Redesigning a minibinder against a glycerol-3-phosphate responsive antiterminator

The target was the glycerol-3-phosphate responsive antiterminator from Bacillota, possibly just one domain of it, and the binder was a helical protein of 63 residues.

Target sequence: MGDVFFKNIQENPVIAAVNNSENLKKAIESPSNIIFLLTGNIFNLSSMVNEIKRNNMEVYVHIDLIEGFSKDTVALDYINKNIKPNGIITTKSNLIRYAKNIGVFAIQRLFLIDSLSLETGVNSIKAIRPDAVEILPGVMPKITKIIHEKTSIPIITGGLILDKNDVIESLKAGAIGISTSKEDIWYM

Starting binder: MSKFEQRMSIINAFEFQIEVARDIGDRDLERLGEEYLAEYLRTEDPRIGDRFYRIFQDRLRQQ

Modelled complex:
Amino acid sequence: MGDVFFKNIQENPVIAAVNNSENLKKAIESPSNIIFLLTGNIFNLSSMVNEIKRNNMEVYVHIDLIEGFSKDTVALDYINKNIKPNGIITTKSNLIRYAKNIGVFAIQRLFLIDSLSLETGVNSIKAIRPDAVEILPGVMPKITKIIHEKTSIPIITGGLILDKNDVIESLKAGAIGISTSKEDIWYM
Amino acid sequence: MSKFEQRMSIINAFEFQIEVARDIGDRDLERLGEEYLAEYLRTEDPRIGDRFYRIFQDRLRQQ
Repeated sequence: MGDVFFKNIQENPVIAAVNNSENLKKAIESPSNIIFLLTGNIFNLSSMVNEIKRNNMEVYVHIDLIEGFSKDTVALDYINKNIKPNGIITTKSNLIRYAKNIGVFAIQRLFLIDSLSLETGVNSIKAIRPDAVEILPGVMPKITKIIHEKTSIPIITGGLILDKNDVIESLKAGAIGISTSKEDIWYM
Repeated sequence: MSKFEQRMSIINAFEFQIEVARDIGDRDLERLGEEYLAEYLRTEDPRIGDRFYRIFQDRLRQQ
């Protein structure tokens, strides 16, 4: 159910991205309501997800980046049923479609590097209709604005968010949330 | 969710939004946020927070 994600974003739009397990404790201690878990393996994923949830935070798992799982619907089913994150993040369109079919909150991750990837990305968002989209790099307000205007899908910016101004520029451009691994920004 | 947790959540949202308004120098938005927060504190109606959030987003996007 997506209501909780969007409520948490409204309360604090800064998402703590954890790309190294050494930083999980710091992310849990932060004022963020949401962790994007961008690391892990089949041995430790469940314990990390449980620790985050025990601390009254939501966790969204980037399934493409978890070692030991195939990047397919079987792995998604296993993670959903046994590990139970609040949702998933993936670059793979088929996994977004499958997640939505089974009622799992699905965030599509897009890398936008040129005009072709922007055009392809906009078309993909319209066709797939993820619950939210994370666009990278997160410091292209003009591109964020284009996607905001063309798709109506909630936008999170990520990647290369270095300071408070980058956060504010994302919000001005139409993003609802900002994902960053930079601890300073968790406390802005 | 407890009433304390909901109240703190809504206050935290207001504080973030008012700080952003201050940071961008939009004094009218900052003042409006303070007025909406005061109304929320008086009534405890969570819809007041939702209304200001919409105004906040719309105003930022007009920048």

The site combined a polar stretch of the target, at Q10 and E11, with a hydrophobic patch formed by P13, I168, L171 and M188 and bordered by K164 and K172. The binder met it with its first and third helices. All structures and binding effects described here come from computation, not measurement. Each round mutated the binder and compared the variant with the best design so far.

Round 1. When L60H was made, the binder was predicted to bind far worse. L60, in helix 3, had rested against target L171 and K172, and with histidine there was no reliable model of the complex. A polar ring was probably a poor match for a leucine and the hydrocarbon stem of a lysine.

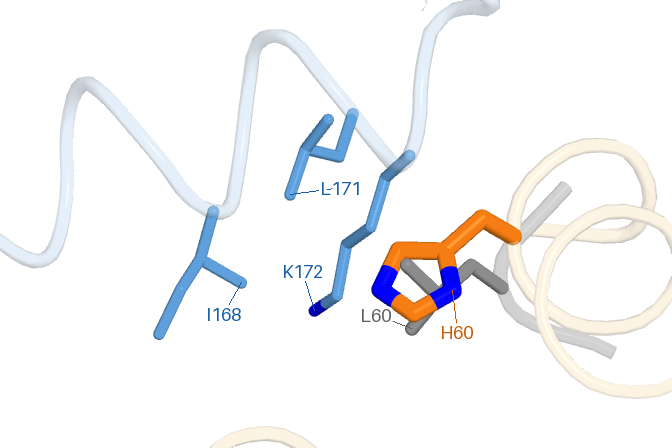
L60H, overlaid on the earlier design's pose near target I168, L171 and K172, with the old side chain gray, the new one orange and target residues blue. Here and below, any dashes link polar atoms that lie close in one sampled model; the text goes by what most predictions agree on, which may be fewer bonds.

Round 2. Within the binder, D50E+L60V decreased the predicted affinity. Valine still lay against target L171 and K172, but the longer acid at position 50 gave up the hydrogen bond to target Q10. Either that loss or valine's shorter reach could have been responsible, and new packing by binder D23 and I24 did not compensate.

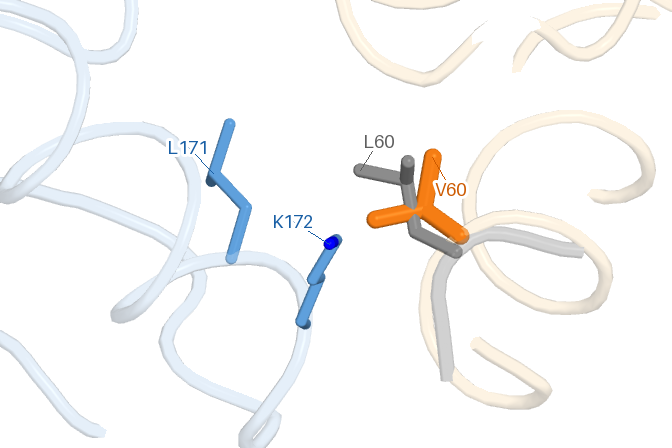
L60V beside target L171 and K172.

Round 3. Per the model, K3E+E15Q+Y36H+D58E probably left recognition of the target about the same. None of these positions, spread over all three helices, had a lasting contact before or after, which presumably explained their tolerance. Binder S9 lost its hydrogen bond to target E11 at no evident cost. The mutations were not kept.

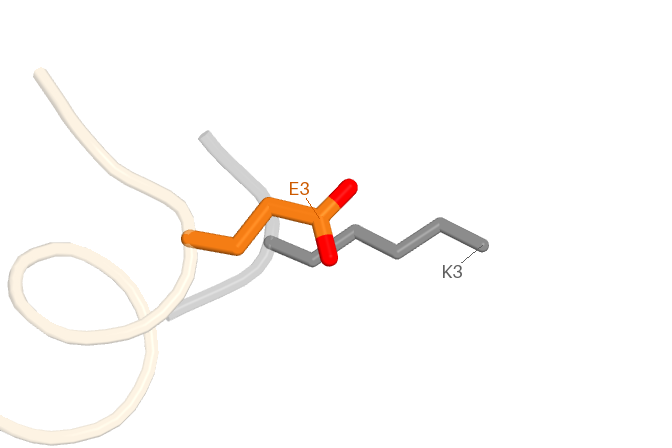
K3E, with no target residue near enough to draw.

Round 4. With D50E+Y53K+Q57P+L60I, the binder was expected to bind far less tightly, and it could not be placed with confidence. All four lay in helix 3, where D50 and Y53 had engaged target Q10 and L60 had covered target L171 and K172. A mid-helix proline was a plausible culprit, though not tested alone.

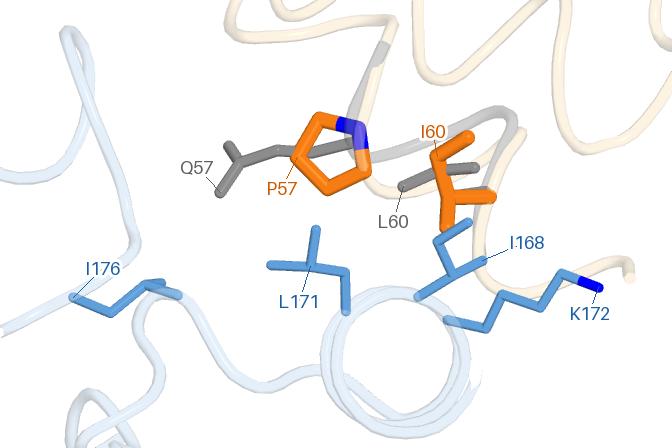
L60I and Q57P, overlaid on the earlier design's pose near target I168, L171, K172 and I176.

Round 5. The modelled grip of the S9R+D50L+Y53V+R61W variant loosened greatly, leaving no trustworthy binding arrangement. The replaced residues had made hydrogen bonds to target E11, Q10 and the G174 backbone, and Y53 had leaned on Q10. With so much of the interface changed together, no single mutation could be blamed.

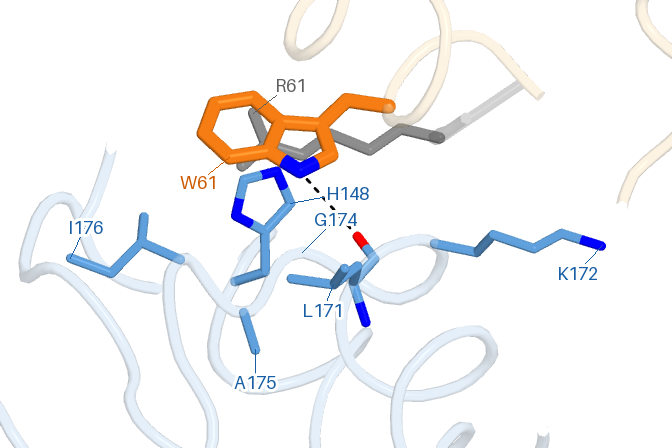
R61W beside target H148, L171, K172, G174, A175 and I176.

Round 6. Predicted affinity for the V20I+D23P variant went down. Both new helix 1 side chains packed against target I168, but D23's salt bridge to target K164 disappeared. The lost charge pair, or proline's disturbance of the helix, likely outweighed the added hydrophobic contact.

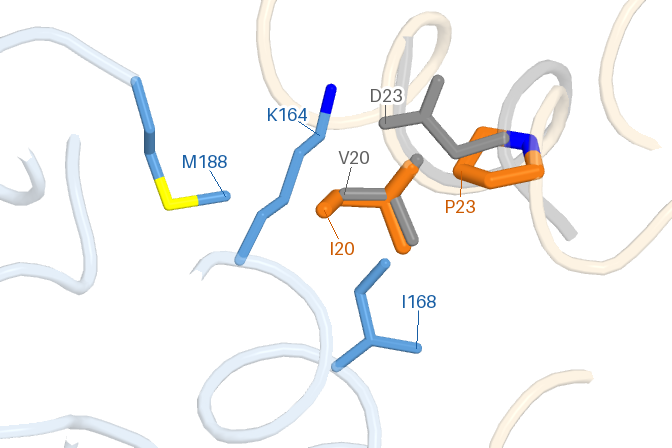
D23P and V20I beside target K164, I168 and M188.

Round 7. When F16M+Q17N+Y53I+L60K was introduced, predicted binding became far worse, with no convincing complex. Binder F16 had covered target P13, L171 and M188, while Q17 had grazed target Q10 and Y53 had rested on it. Removing two aromatic rings and putting a charge at position 60 probably eroded the nonpolar face, though these effects could not be separated.

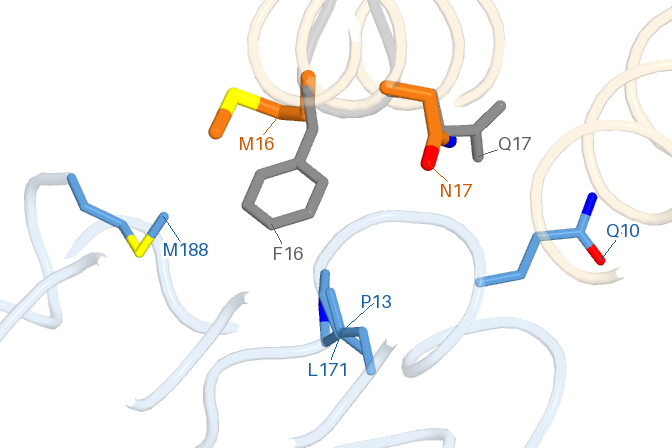
F16M and Q17N, overlaid on the earlier design's pose near target Q10, P13, L171 and M188.

Round 8. Within the binder, Q57E sharply decreased the predicted affinity. Both side chains only brushed target I176, and binder V20 even gained packing against target I168, so the contacts did not explain the result. One possibility was the cost of holding a negative charge near a nonpolar surface.

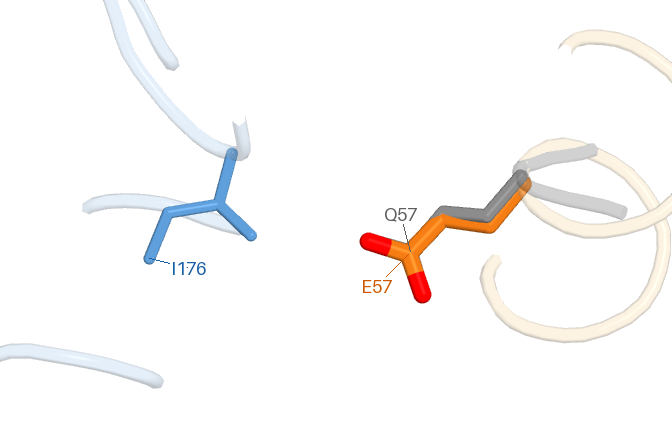
Q57E beside target I176.

Round 9. Per the model, G49M+R61N probably impaired recognition of the target. Methionine added packing against target Q10 and E11, and binder D23 came to rest on target I168. Asparagine, however, lost arginine's hold on target G174 and merely skimmed its surroundings. A short polar residue may have filled that spot poorly, or methionine may have crowded the polar stretch.

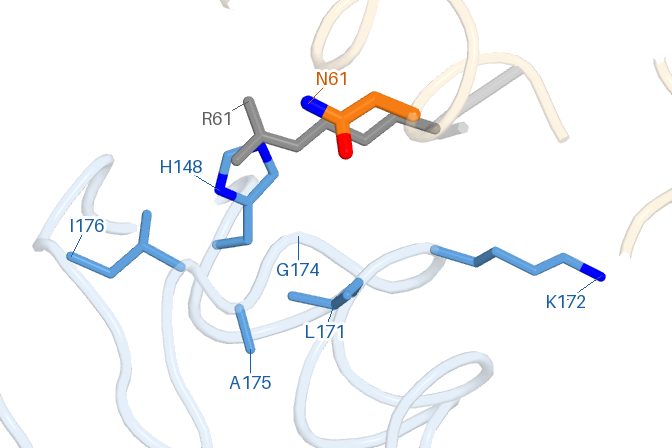
R61N beside target H148, L171, K172, G174, A175 and I176.

Round 10. With L60M+R61L, the binder was expected to bind far more tightly. Methionine kept the contacts with target L171 and K172, while leucine traded the hydrogen bond to the target G174 backbone for packing against target H148. That bond was therefore dispensable here, and the end of helix 3 seemed to suit nonpolar side chains with good reach. The pair, which shared the credit, was carried forward.

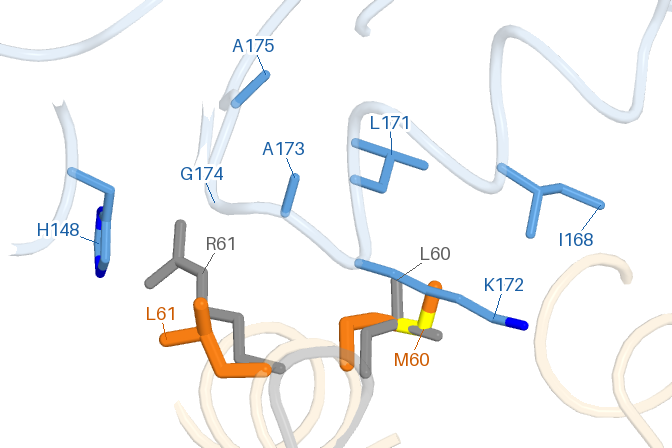
R61L and L60M beside target H148, I168 and L171 through A175.

Round 11. The modelled grip of the S9R variant tightened. Serine had contacted target E11, whereas arginine packed against E11 and N33 and reached out to hydrogen-bond with N8, N33 and the N56 backbone, all on the target. Its length and multiple donors apparently suited this polar area. Binder F16 also picked up packing on target L171, while binder N12 let go of target E11. S9R was kept, and its success alone suggested that the other mutations had caused the drop in round 5.

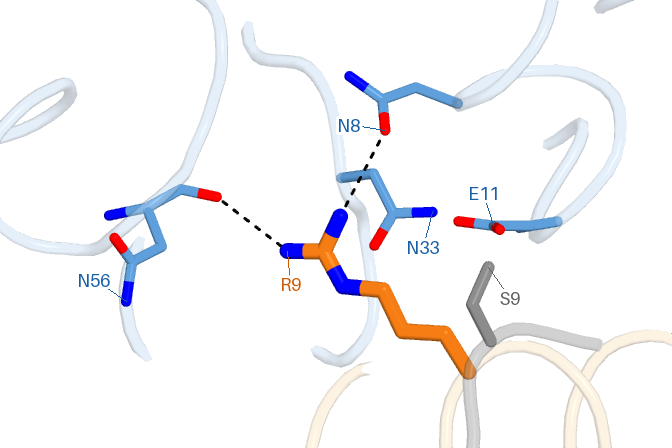
S9R beside target N8, E11, N33 and N56.

Round 12. Predicted affinity for the K3E+M8Q+A13G+E19D variant went up. Binder positions 3 and 8 had no sustained contacts, and D19 preserved the salt bridge to target K164. Where A13 had packed against target E11, glycine made a backbone-to-backbone hydrogen bond with it, and binder Q17 and G49 gained hydrogen bonds to target Q10. Removing the methyl group may have allowed a closer approach, although A13G was not tested alone. All four were carried forward.

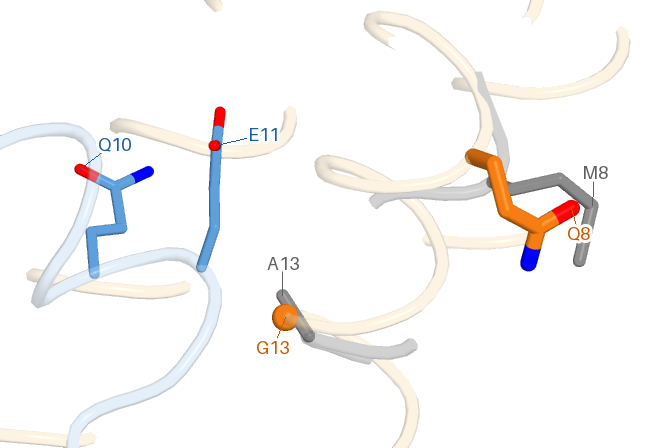
A13G and M8Q beside target Q10 and E11.

Round 13. When R9Y+I10T+F16L+D50A was made, the binder was predicted to bind far worse. Tyrosine lost arginine's hydrogen bonds, and leucine retained only target P13 from the hydrophobic patch. Alanine could keep neither the salt bridge D50 by then made with target K7 nor its hydrogen bond to target Q10. Threonine gained a hydrogen bond to target E11, but binder G13 lost its own. The losses probably added up.

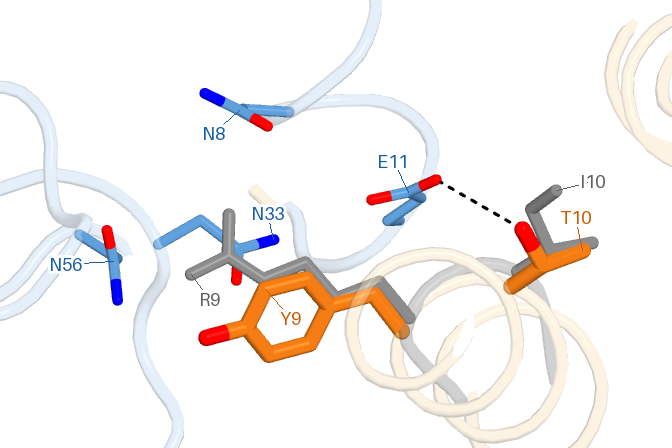
R9Y and I10T beside target N8, E11, N33 and N56.

Round 14. Within the binder, E5D+R9V+D50S+M60P greatly decreased the predicted affinity, and no dependable complex emerged. E5 had only grazed target N56, but the other mutations removed the arginine at target N33, the acid at target K7 and the methionine on target L171. Those losses, with proline's strain on helix 3, plausibly accounted for the drop.

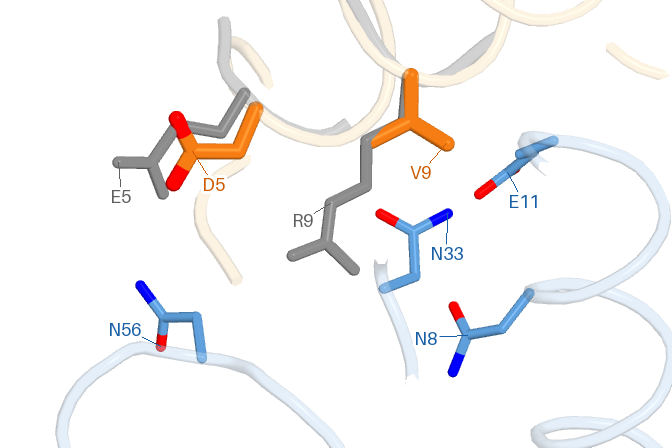
R9V and E5D, overlaid on the earlier design's pose near target N8, E11, N33 and N56.

Round 15. Per the model, F16T probably impaired recognition of the target. Phenylalanine had spanned target P13, V14, L171 and M188, whereas threonine reached only P13. A new hydrogen bond from binder N12 to the target E11 backbone did not make up the difference. As with leucine in round 13, the smaller side chain seemed unable to cover the patch.

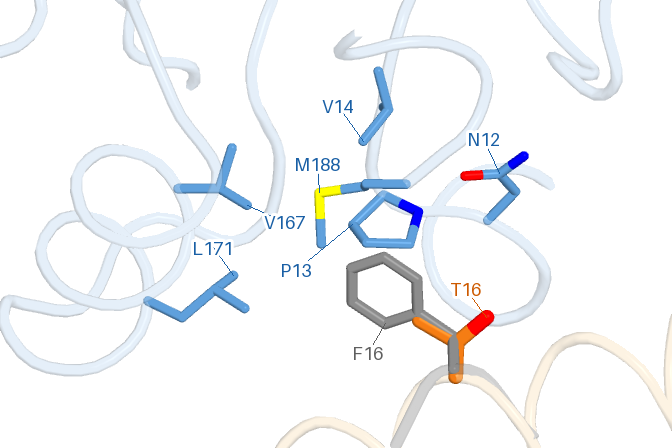
F16T beside target N12, P13, V14, V167, L171 and M188.

The best design overall came from round 12 and carried K3E+M8Q+S9R+A13G+E19D+L60M+R61L. It was predicted to bind far better than the start, with a confidently modelled interface.

Final binder: MSEFEQRQRIINGFEFQIDVARDIGDRDLERLGEEYLAEYLRTEDPRIGDRFYRIFQDRMLQQ

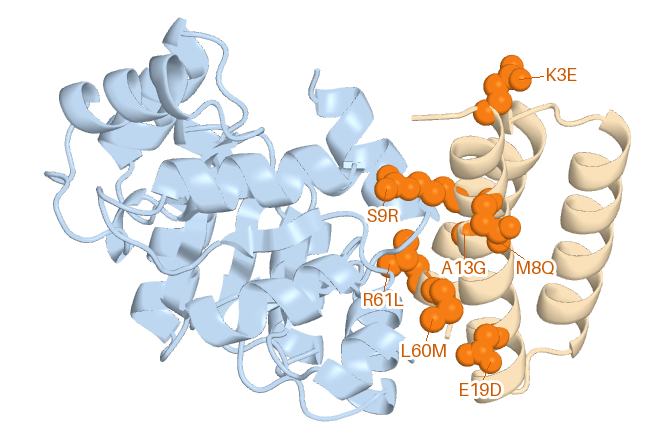
The final complex, with the target pale blue, the binder pale orange and side chains that differ from the start as orange spheres.

For this target, the predictions favored a large aromatic at binder position 16 over the hydrophobic patch, and nonpolar residues at 60 and 61, best as methionine and leucine together, against target L171, K172 and H148. On the polar side they favored arginine at binder position 9, reaching target N33 and N56, and, less certainly, glycine at 13 beside target E11. The best design also retained D50 against target K7 and Q10, Y53 on target Q10, I24 on target I168, and acids at 19 and 23 facing target K164.

Single mutations argued against histidine at binder position 60, glutamate at 57 and threonine at 16. Prolines in the contacting helices and replacements of D50 or Y53 also fared poorly in the predictions, though always alongside other changes.